Reading substitutions in a minibinder against a peptidase A2 domain

The target is a peptidase A2 domain-containing protein from the Parcubacteria group, possibly one domain of it: MKRTKWKEYDYKIQAGPGMSWVHRPLIGIEVWTIGGGEKVPILAMIDSGTDGTVFHADIADTLGIDGSRCRPGTLGGIGSLEGFYTNVKIVIPDFNITYEAPVFFGKNLPMDGLLGQATFFPLFKIRFEKAINKFYVTVAV

The starting design is a 65-residue minibinder: SIFYFKSDNPKVRKLFRSLRKELEKQGIEDMSDEELAQPLINFRTKVARILGEEKANEILKEVLQ

Predicted complex (target, then binder):
Amino acid sequence: MKRTKWKEYDYKIQAGPGMSWVHRPLIGIEVWTIGGGEKVPILAMIDSGTDGTVFHADIADTLGIDGSRCRPGTLGGIGSLEGFYTNVKIVIPDFNITYEAPVFFGKNLPMDGLLGQATFFPLFKIRFEKAINKFYVTVAV
Amino acid sequence: SIFYFKSDNPKVRKLFRSLRKELEKQGIEDMSDEELAQPLINFRTKVARILGEEKANEILKEVLQ
Repeated sequence: MKRTKWKEYDYKIQAGPGMSWVHRPLIGIEVWTIGGGEKVPILAMIDSGTDGTVFHADIADTLGIDGSRCRPGTLGGIGSLEGFYTNVKIVIPDFNITYEAPVFFGKNLPMDGLLGQATFFPLFKIRFEKAINKFYVTVAV
Repeated sequence: SIFYFKSDNPKVRKLFRSLRKELEKQGIEDMSDEELAQPLINFRTKVARILGEEKANEILKEVLQ
């Protein structure tokens, strides 16, 4: 059985700190509650420097998730990020793949989402070629 | 390997038997890599609910060997 070829993506430009522009390796995903219902499409950054999956807390509001009923937490680093943990379904339409992940919903995250080491990276192979503003993704399984 | 995987955990063994049944029913040779990926990911998700993310990743790696 043939493996899927690498899908090619352009790095996407976003507004960065201090009115700068940055190129980020963003992939389209859909975020769903575990039980279904509403979905929220976002662009999420593939981020080898993040341990888990982190989304902006506004996404939880849109999904109807009551953060006050979730396990609270703080994500460390330069400046603390307050938020809460719960599981969601993540759909990656380009690969026709759905998976469940524990997510930290951060109240002041400066972007929509980060896909990190614990769940996303074990499921995919990623090549970053920033010198040409391209990255490549295929399934790891 | 999906044919030779063994686990000491009875819940994981039950989940693995379900995975094998699903793959055998659909016909492995007729599935694309993306089609094969989803049952493996579902298995990983179920293991993660029992044993956590790190152990689930280890078990998935063993299944894929």

The target site includes strand residues N96 to E100, P102, F124 and V139, helical residues F95, P122 and L123, a loop at A118 and T119, and both ends of the chain. Every structure and binding effect here is computed, not measured. Each round makes substitutions in the binder and compares the result with the template, the best design so far. The first template is the starting design, which has no reliable docking position.

1. What's the binding verdict on L40W+N42F? Prediction: unfavorable, with weaker binding. Both substitutions put aromatic rings on the binder's helix 2, replacing a leucine and a polar asparagine. Neither design docks convincingly, so there are no trustworthy contacts to explain the decline. The starting design remains the template.

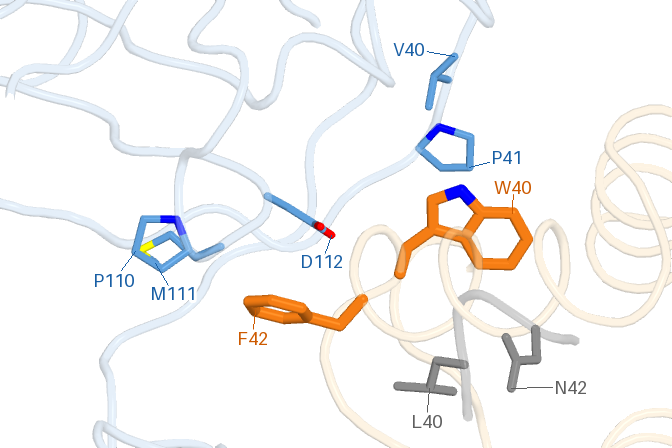
L40W+N42F near target V40, P41 and P110 to D112, with the old binder laid onto the new pose, old side chains gray, new ones orange and target residues blue. Throughout, dashed lines are the polar contacts of just the one model drawn; only those that persist from model to model count as bonds in the text.

2. Does I41Q+R44V help, hurt or make no difference? Prediction: it hurts. Helix 2 trades a hydrophobic side chain for an amide, and a long cation for a short, branched hydrocarbon. Again neither placement is dependable, which leaves the cause open, and the pair is dropped.

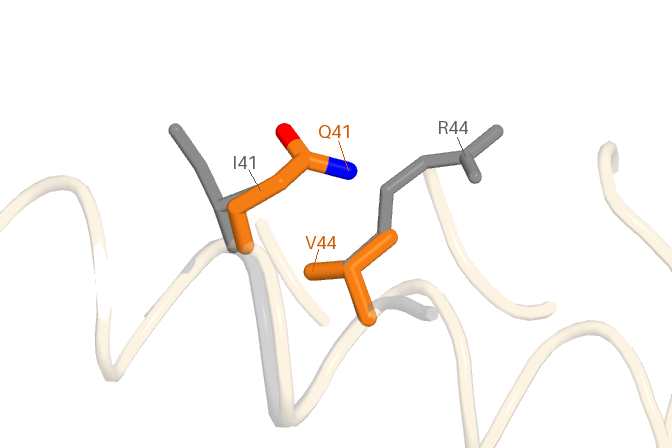
I41Q+R44V, with the old binder laid onto the new pose and no target residue close enough to draw.

3. How is binding affected by I41F+V63I? Prediction: positively. The binder now takes a definite position, with F41 on helix 2 resting against target I97, L123 and F124. I63, on helix 3, makes no lasting contact. A broad nonpolar ring suits that hydrophobic patch, so F41 is the likelier cause, although the two are not tested apart. Both enter the template.

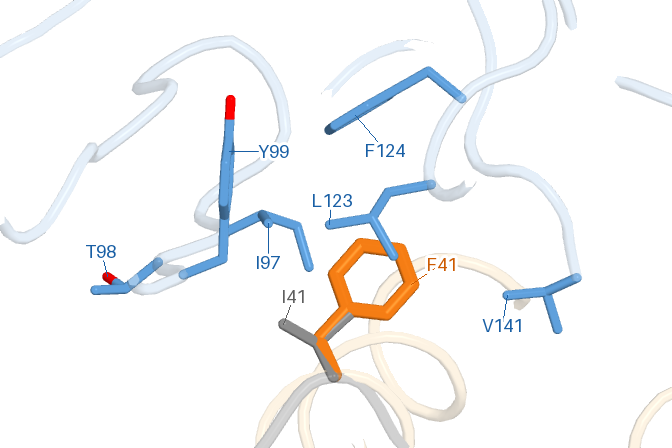
I41F among target I97, T98, Y99, L123, F124 and V141.

4. For E34I+R44P, which way does binding move? Prediction: sharply downward. In the template, binder E34 forms a salt bridge with target K7 and touches F95, while R44 only grazes target E100, A118, T119 and L123. Isoleucine cannot keep the salt bridge, and proline tends to disrupt a helix. Either could explain why the variant no longer docks reliably, and it is discarded.

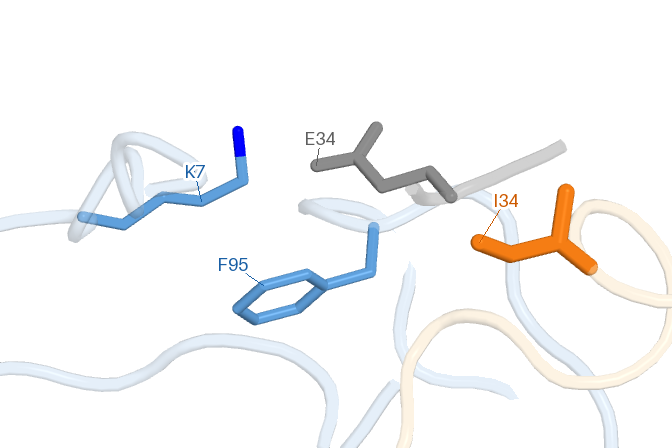
E34I beside target K7 and F95, with the variant laid onto the earlier pose.

5. What's the verdict on E29D+D33E+L64R? Prediction: favorable, with stronger binding. On helix 3, L64 touched only target V141; R64 lies against A140 and V141 and hydrogen-bonds to the backbone of P122 and A140. Arginine plausibly fits because it has both a nonpolar stem and a tip that donates hydrogen bonds. Binder position 33 gives up a salt bridge with target K2 for contact with V141, and loop position 29 stays clear of the target. Binder F41 also gains target V139, and R44 settles against L123. All three substitutions are carried forward and share the credit.

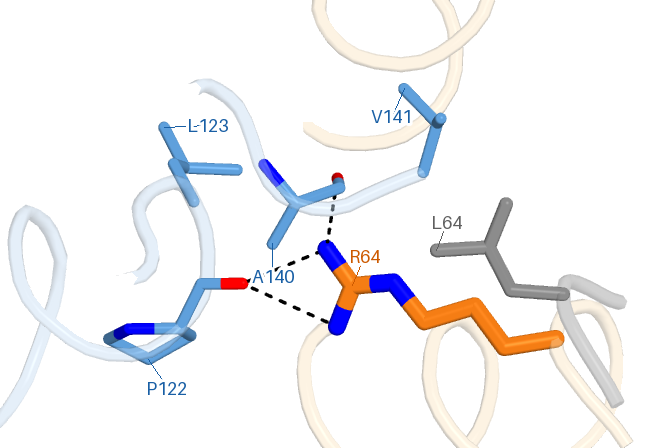
L64R near target P122, L123, A140 and V141.

6. Is R44I+L60T helpful, harmful or neutral? Prediction: very harmful. Binder R44 now hydrogen-bonds to the backbone of target A118 and leans on L123, whereas L60 on helix 3 just brushes P122 and L123. Isoleucine cannot make that bond, and threonine may weaken the helix or its packing. The variant loses its defined placement, and the template stands.

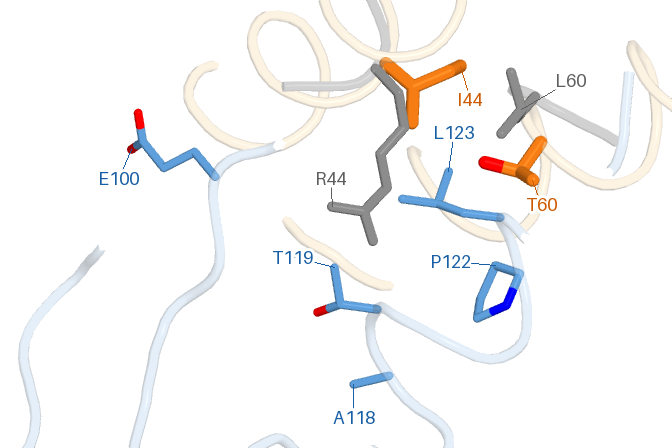
R44I+L60T near target E100, A118, T119, P122 and L123, with the variant laid onto the earlier pose.

7. What does E53S+R64Y do to binding? Prediction: it weakens it greatly. On helix 3, binder E53 touches target P102 and hydrogen-bonds to T119, a reach serine probably lacks. Tyrosine is unlikely to reproduce the backbone bonds of R64 to target P122 and A140. No credible complex remains, and neither substitution is kept.

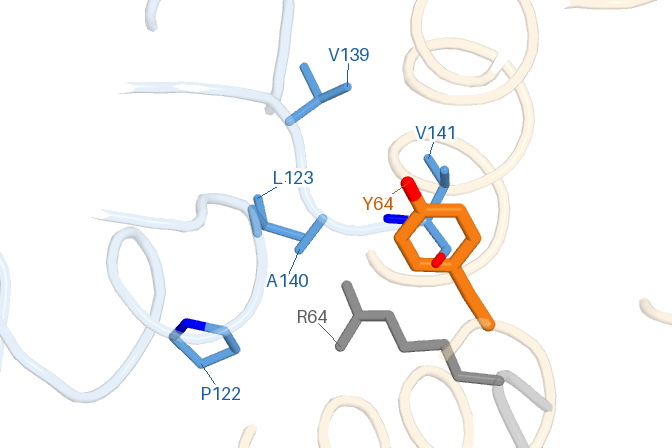
R64Y by target P122, L123 and V139 to V141, with the variant laid onto the earlier pose.

8. In which direction does Q38Y+R44V+R64M shift binding? Prediction: steeply downward. Binder Q38 on helix 2 lies against target I97 and hydrogen-bonds to the backbone of T98. Each side chain replaced here bonds to target backbone, and valine and methionine cannot replace the arginines as donors. Those combined losses may be why the docking becomes uncertain. The template is unchanged.

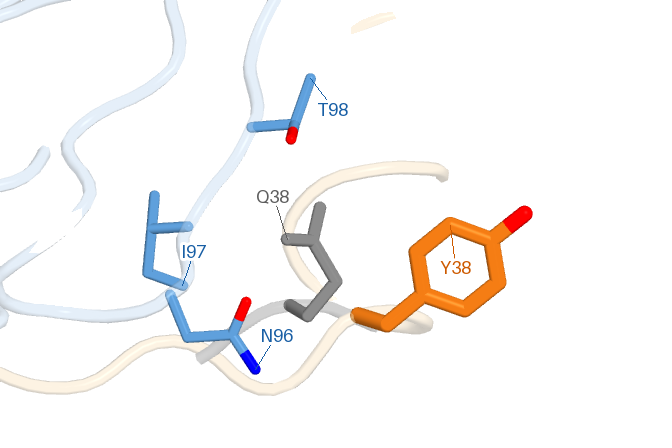
Q38Y beside target N96, I97 and T98, with the variant laid onto the earlier pose.

9. What's the binding verdict on R44K+N57Q? Prediction: strongly unfavorable. Binder R44 and N57, on helices 2 and 3, both hydrogen-bond to the backbone of target A118, and they touch L123 and P122 respectively. The substitutions preserve charge and polarity, yet the variant has no dependable position and is set aside. This suggests that length and geometry matter for at least one of the two.

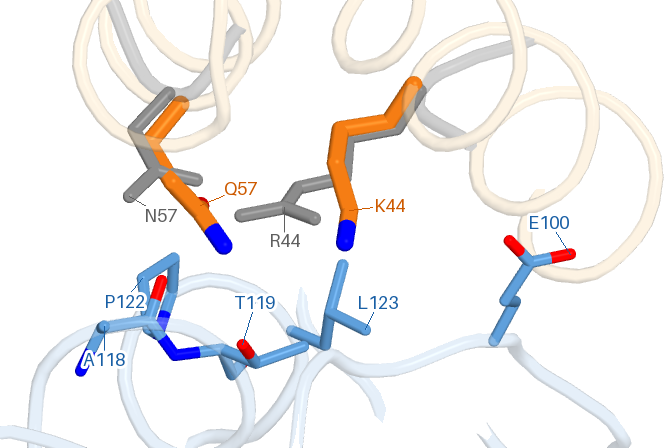
R44K+N57Q around target E100, A118, T119, P122 and L123, with the variant laid onto the earlier pose.

10. Does Q38E+F41W help, hurt or leave things level? Prediction: it hurts badly. Glutamate lacks the amide donor that binder Q38 may use on the backbone of target T98. Tryptophan may be too bulky for the space F41 fills among target I97, L123, F124 and V139. The binder is no longer placed with confidence, and the pair is rejected.

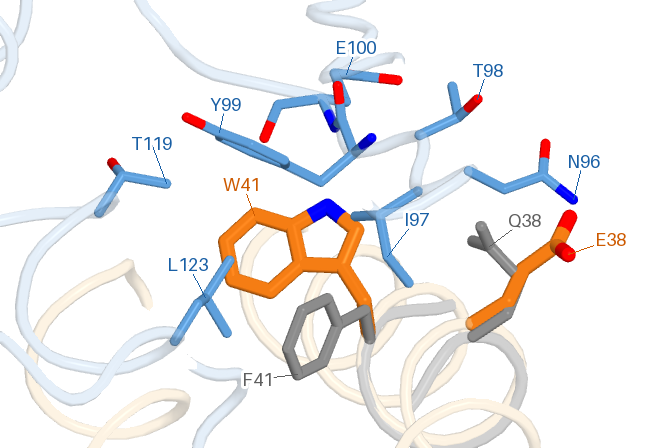
Q38E+F41W near target N96 to E100, T119 and L123, with the variant laid onto the earlier pose.

11. How does binding respond to E33L+R44W? Prediction: very negatively. Leucine could in principle keep the contact of binder E33 with target V141. A rigid indole, however, is a poor mimic of R44 reaching past target L123 to the A118 backbone. That makes position 44 the likelier reason the docking falls apart, and the template stays.

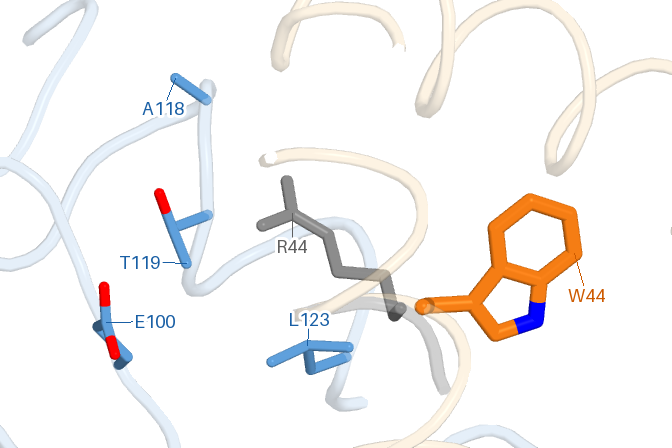
R44W near target E100, A118, T119 and L123, with the variant laid onto the earlier pose.

12. For Y4T+R17K, what is the direction of any change? Prediction: upward, as binding improves. Binder position 4 is in a loop and position 17 in helix 1, and neither holds a contact with the target before or after. The interface therefore does not explain the gain; an effect on the binder's own fold is possible. Both join the template.

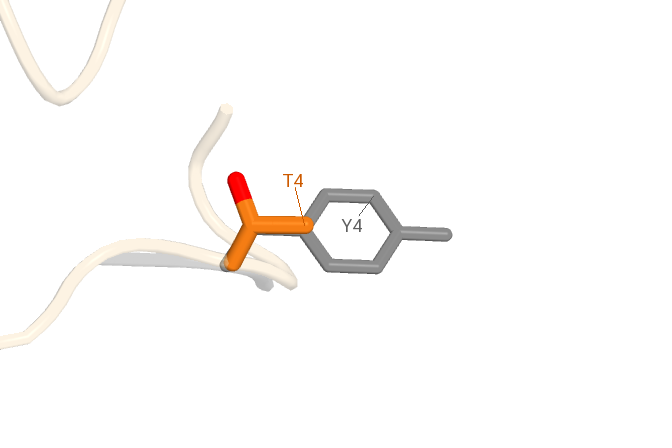
Binder Y4T, with no target residue close enough to draw.

13. What's the verdict on L36Y+T45N+E53D? Prediction: indifferent, with no real change. On helix 2, L36 only skimmed target K2 and V141, whereas Y36 rests on M1 and V141. Binder M31 and E33 gain backbone-to-backbone hydrogen bonds with target K2, and E33 also meets M1. N45 keeps the contact T45 had with target E100 and adds a bond to its backbone. Against this, the shorter D53 retains target P102 but loses the bond to T119, and binder F41 loses F124. Gains and losses may cancel, and nothing is carried forward.

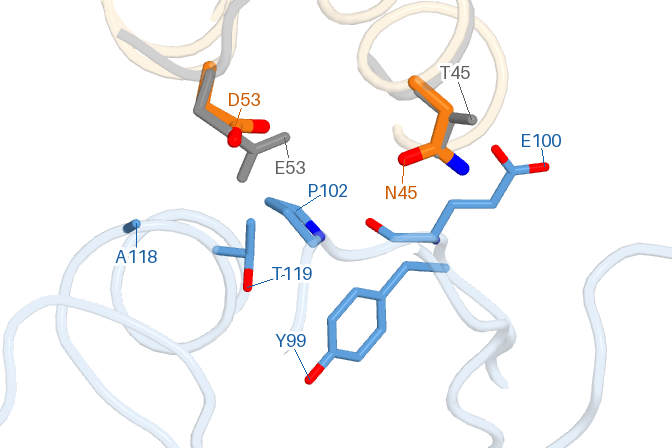
T45N+E53D near target Y99, E100, P102, A118 and T119.

14. Would you rate A37G+F41Y helpful, harmful or neutral? Prediction: severely harmful. Glycine removes the methyl group that binder A37 sets against target V139, and it tends to loosen helices. Tyrosine brings a hydroxyl to the hydrophobic patch under binder F41, where it may lack a partner. The variant finds no secure position and is dropped.

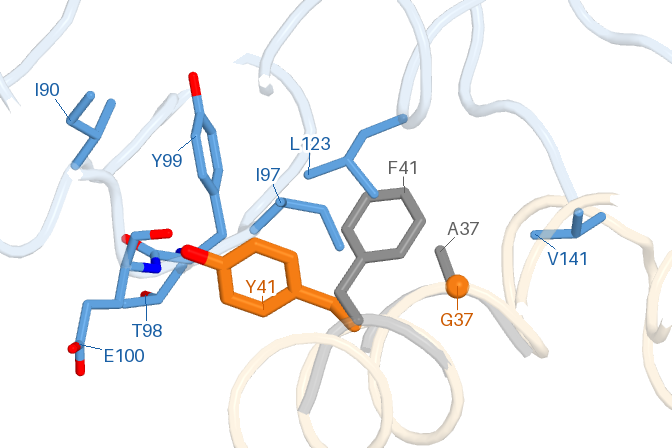
A37G+F41Y near target I90, I97 to E100, L123 and V141, with the variant laid onto the earlier pose.

15. How is binding affected by D30N+F41I? Prediction: negatively. The binder still docks, and loop position 30 stays off the target. I41 keeps target I97 and L123 and picks up Y99, but loses F124 and V139. Isoleucine seems to cover the patch less well than phenylalanine, which agrees with round 3. The template keeps D30 and F41.

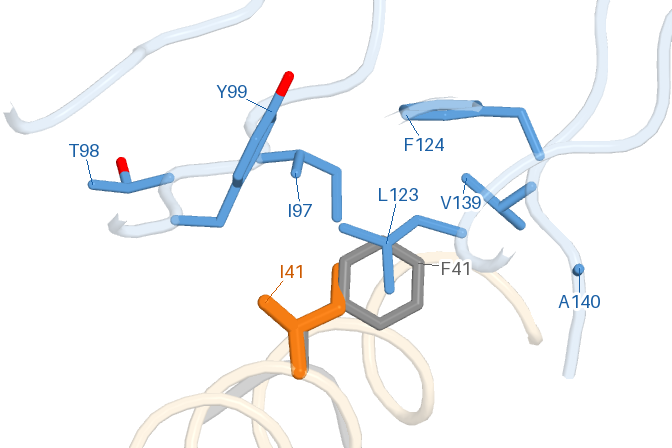
F41I among target I97 to Y99, L123, F124, V139 and A140.

16. Which way does T45M+R64Y take binding? Prediction: far downward. Methionine puts a longer, nonpolar side chain where binder T45 meets acidic target E100. Tyrosine again displaces the arginine that bonds to the backbone of target P122 and A140. As in round 7, reliable docking is lost, which casts suspicion on R64Y without isolating it. Neither is kept.

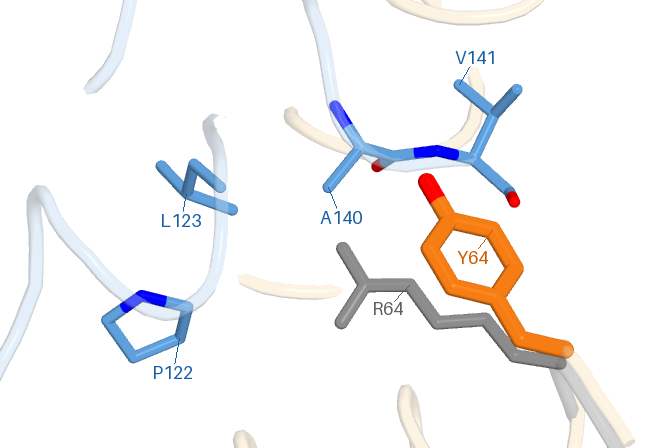
R64Y against target P122, L123, A140 and V141, with the variant laid onto the earlier pose.

17. What's the binding verdict on Q38F+R49K? Prediction: unfavorable, with much weaker binding. Phenylalanine might still touch target I97, but it cannot make the bond from binder Q38 to the T98 backbone. R49 on helix 2 forms a salt bridge with target E100, and lysine keeps the charge with less reach. The placement becomes doubtful, so the template holds.

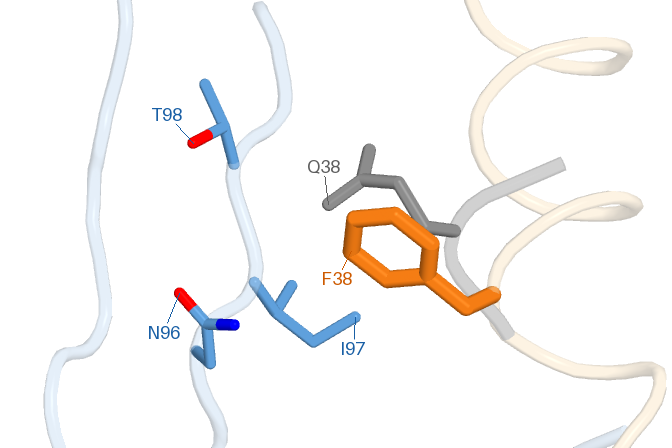
Q38F beside target N96, I97 and T98, with the variant laid onto the earlier pose.

18. Does D29S+R49W help, hurt or do neither? Prediction: it hurts a great deal. Binder D29, in a loop, has only a glancing contact with target M1. Tryptophan removes the charge that pairs binder R49 with target E100, which looks like the greater loss. No convincing complex survives, and the pair is discarded.

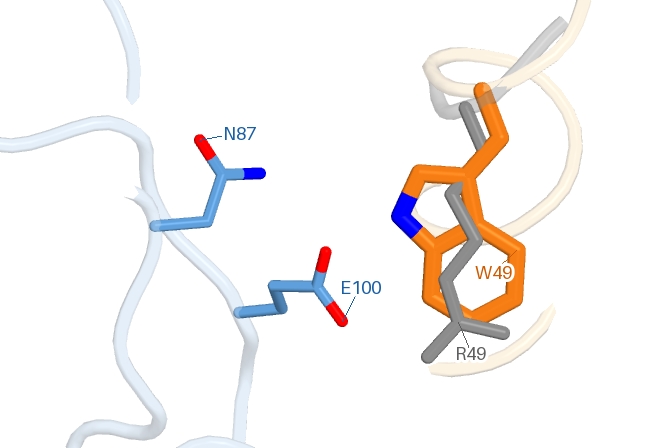
R49W near target N87 and E100, with the variant laid onto the earlier pose.

19. What does Q26K+L36Y do to binding? Prediction: it improves it. Position 26, on helix 1, has no stable target contact in either form. As in round 13, Y36 turns a faint touch on target K2 and V141 into firm contact with M1 and V141. Binder M31 and E33 again bond backbone to backbone with target K2, and E33 meets M1. The repetition suggests that the ring helps secure the target's N-terminus, though Q26K may contribute to the gain. Both are kept.

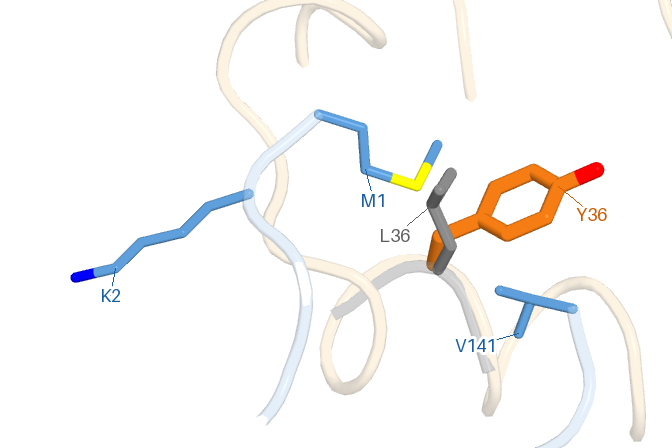
L36Y by target M1, K2 and V141.

The design from round 19 is the best overall, with a confidently modelled interface and far better predicted binding than the start. It carries Y4T+R17K+Q26K+E29D+D33E+L36Y+I41F+V63I+L64R: SIFTFKSDNPKVRKLFKSLRKELEKKGIDDMSEEEYAQPLFNFRTKVARILGEEKANEILKEIRQ

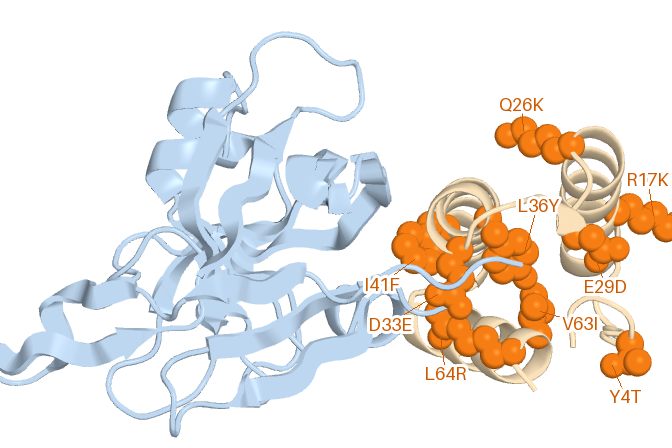
The final complex, with the target pale blue, the binder pale orange and side chains that differ from the start as orange spheres.

What does this target want from a binder? The predictions favor a hydrophobic center on helix 2, with phenylalanine at 41 against target I97, L123 and F124, flanked by binder A37 on target V139 and L40 on V141. They also favor tyrosine at 36, against target M1 and V141, while binder M31, E33 and E34 hold the target's first residues, partly through backbone hydrogen bonds.

Around that center, the predictions favor polar side chains of the right reach. Binder Q38 bonds to the backbone of target T98, R44 and N57 to that of A118, and R64 to that of P122 and A140. Binder E53 bonds to target T119, and R49 pairs with target E100, which T45 also touches.

The predictions argue against swapping these polar residues for hydrophobic or aromatic ones, against a larger, smaller or more polar residue at 41, and against proline or glycine in helix 2. Even lysine for arginine at 44 or 49 appears only in variants predicted to bind far more weakly. Since every round combines substitutions, these preferences are inferences from the overall pattern.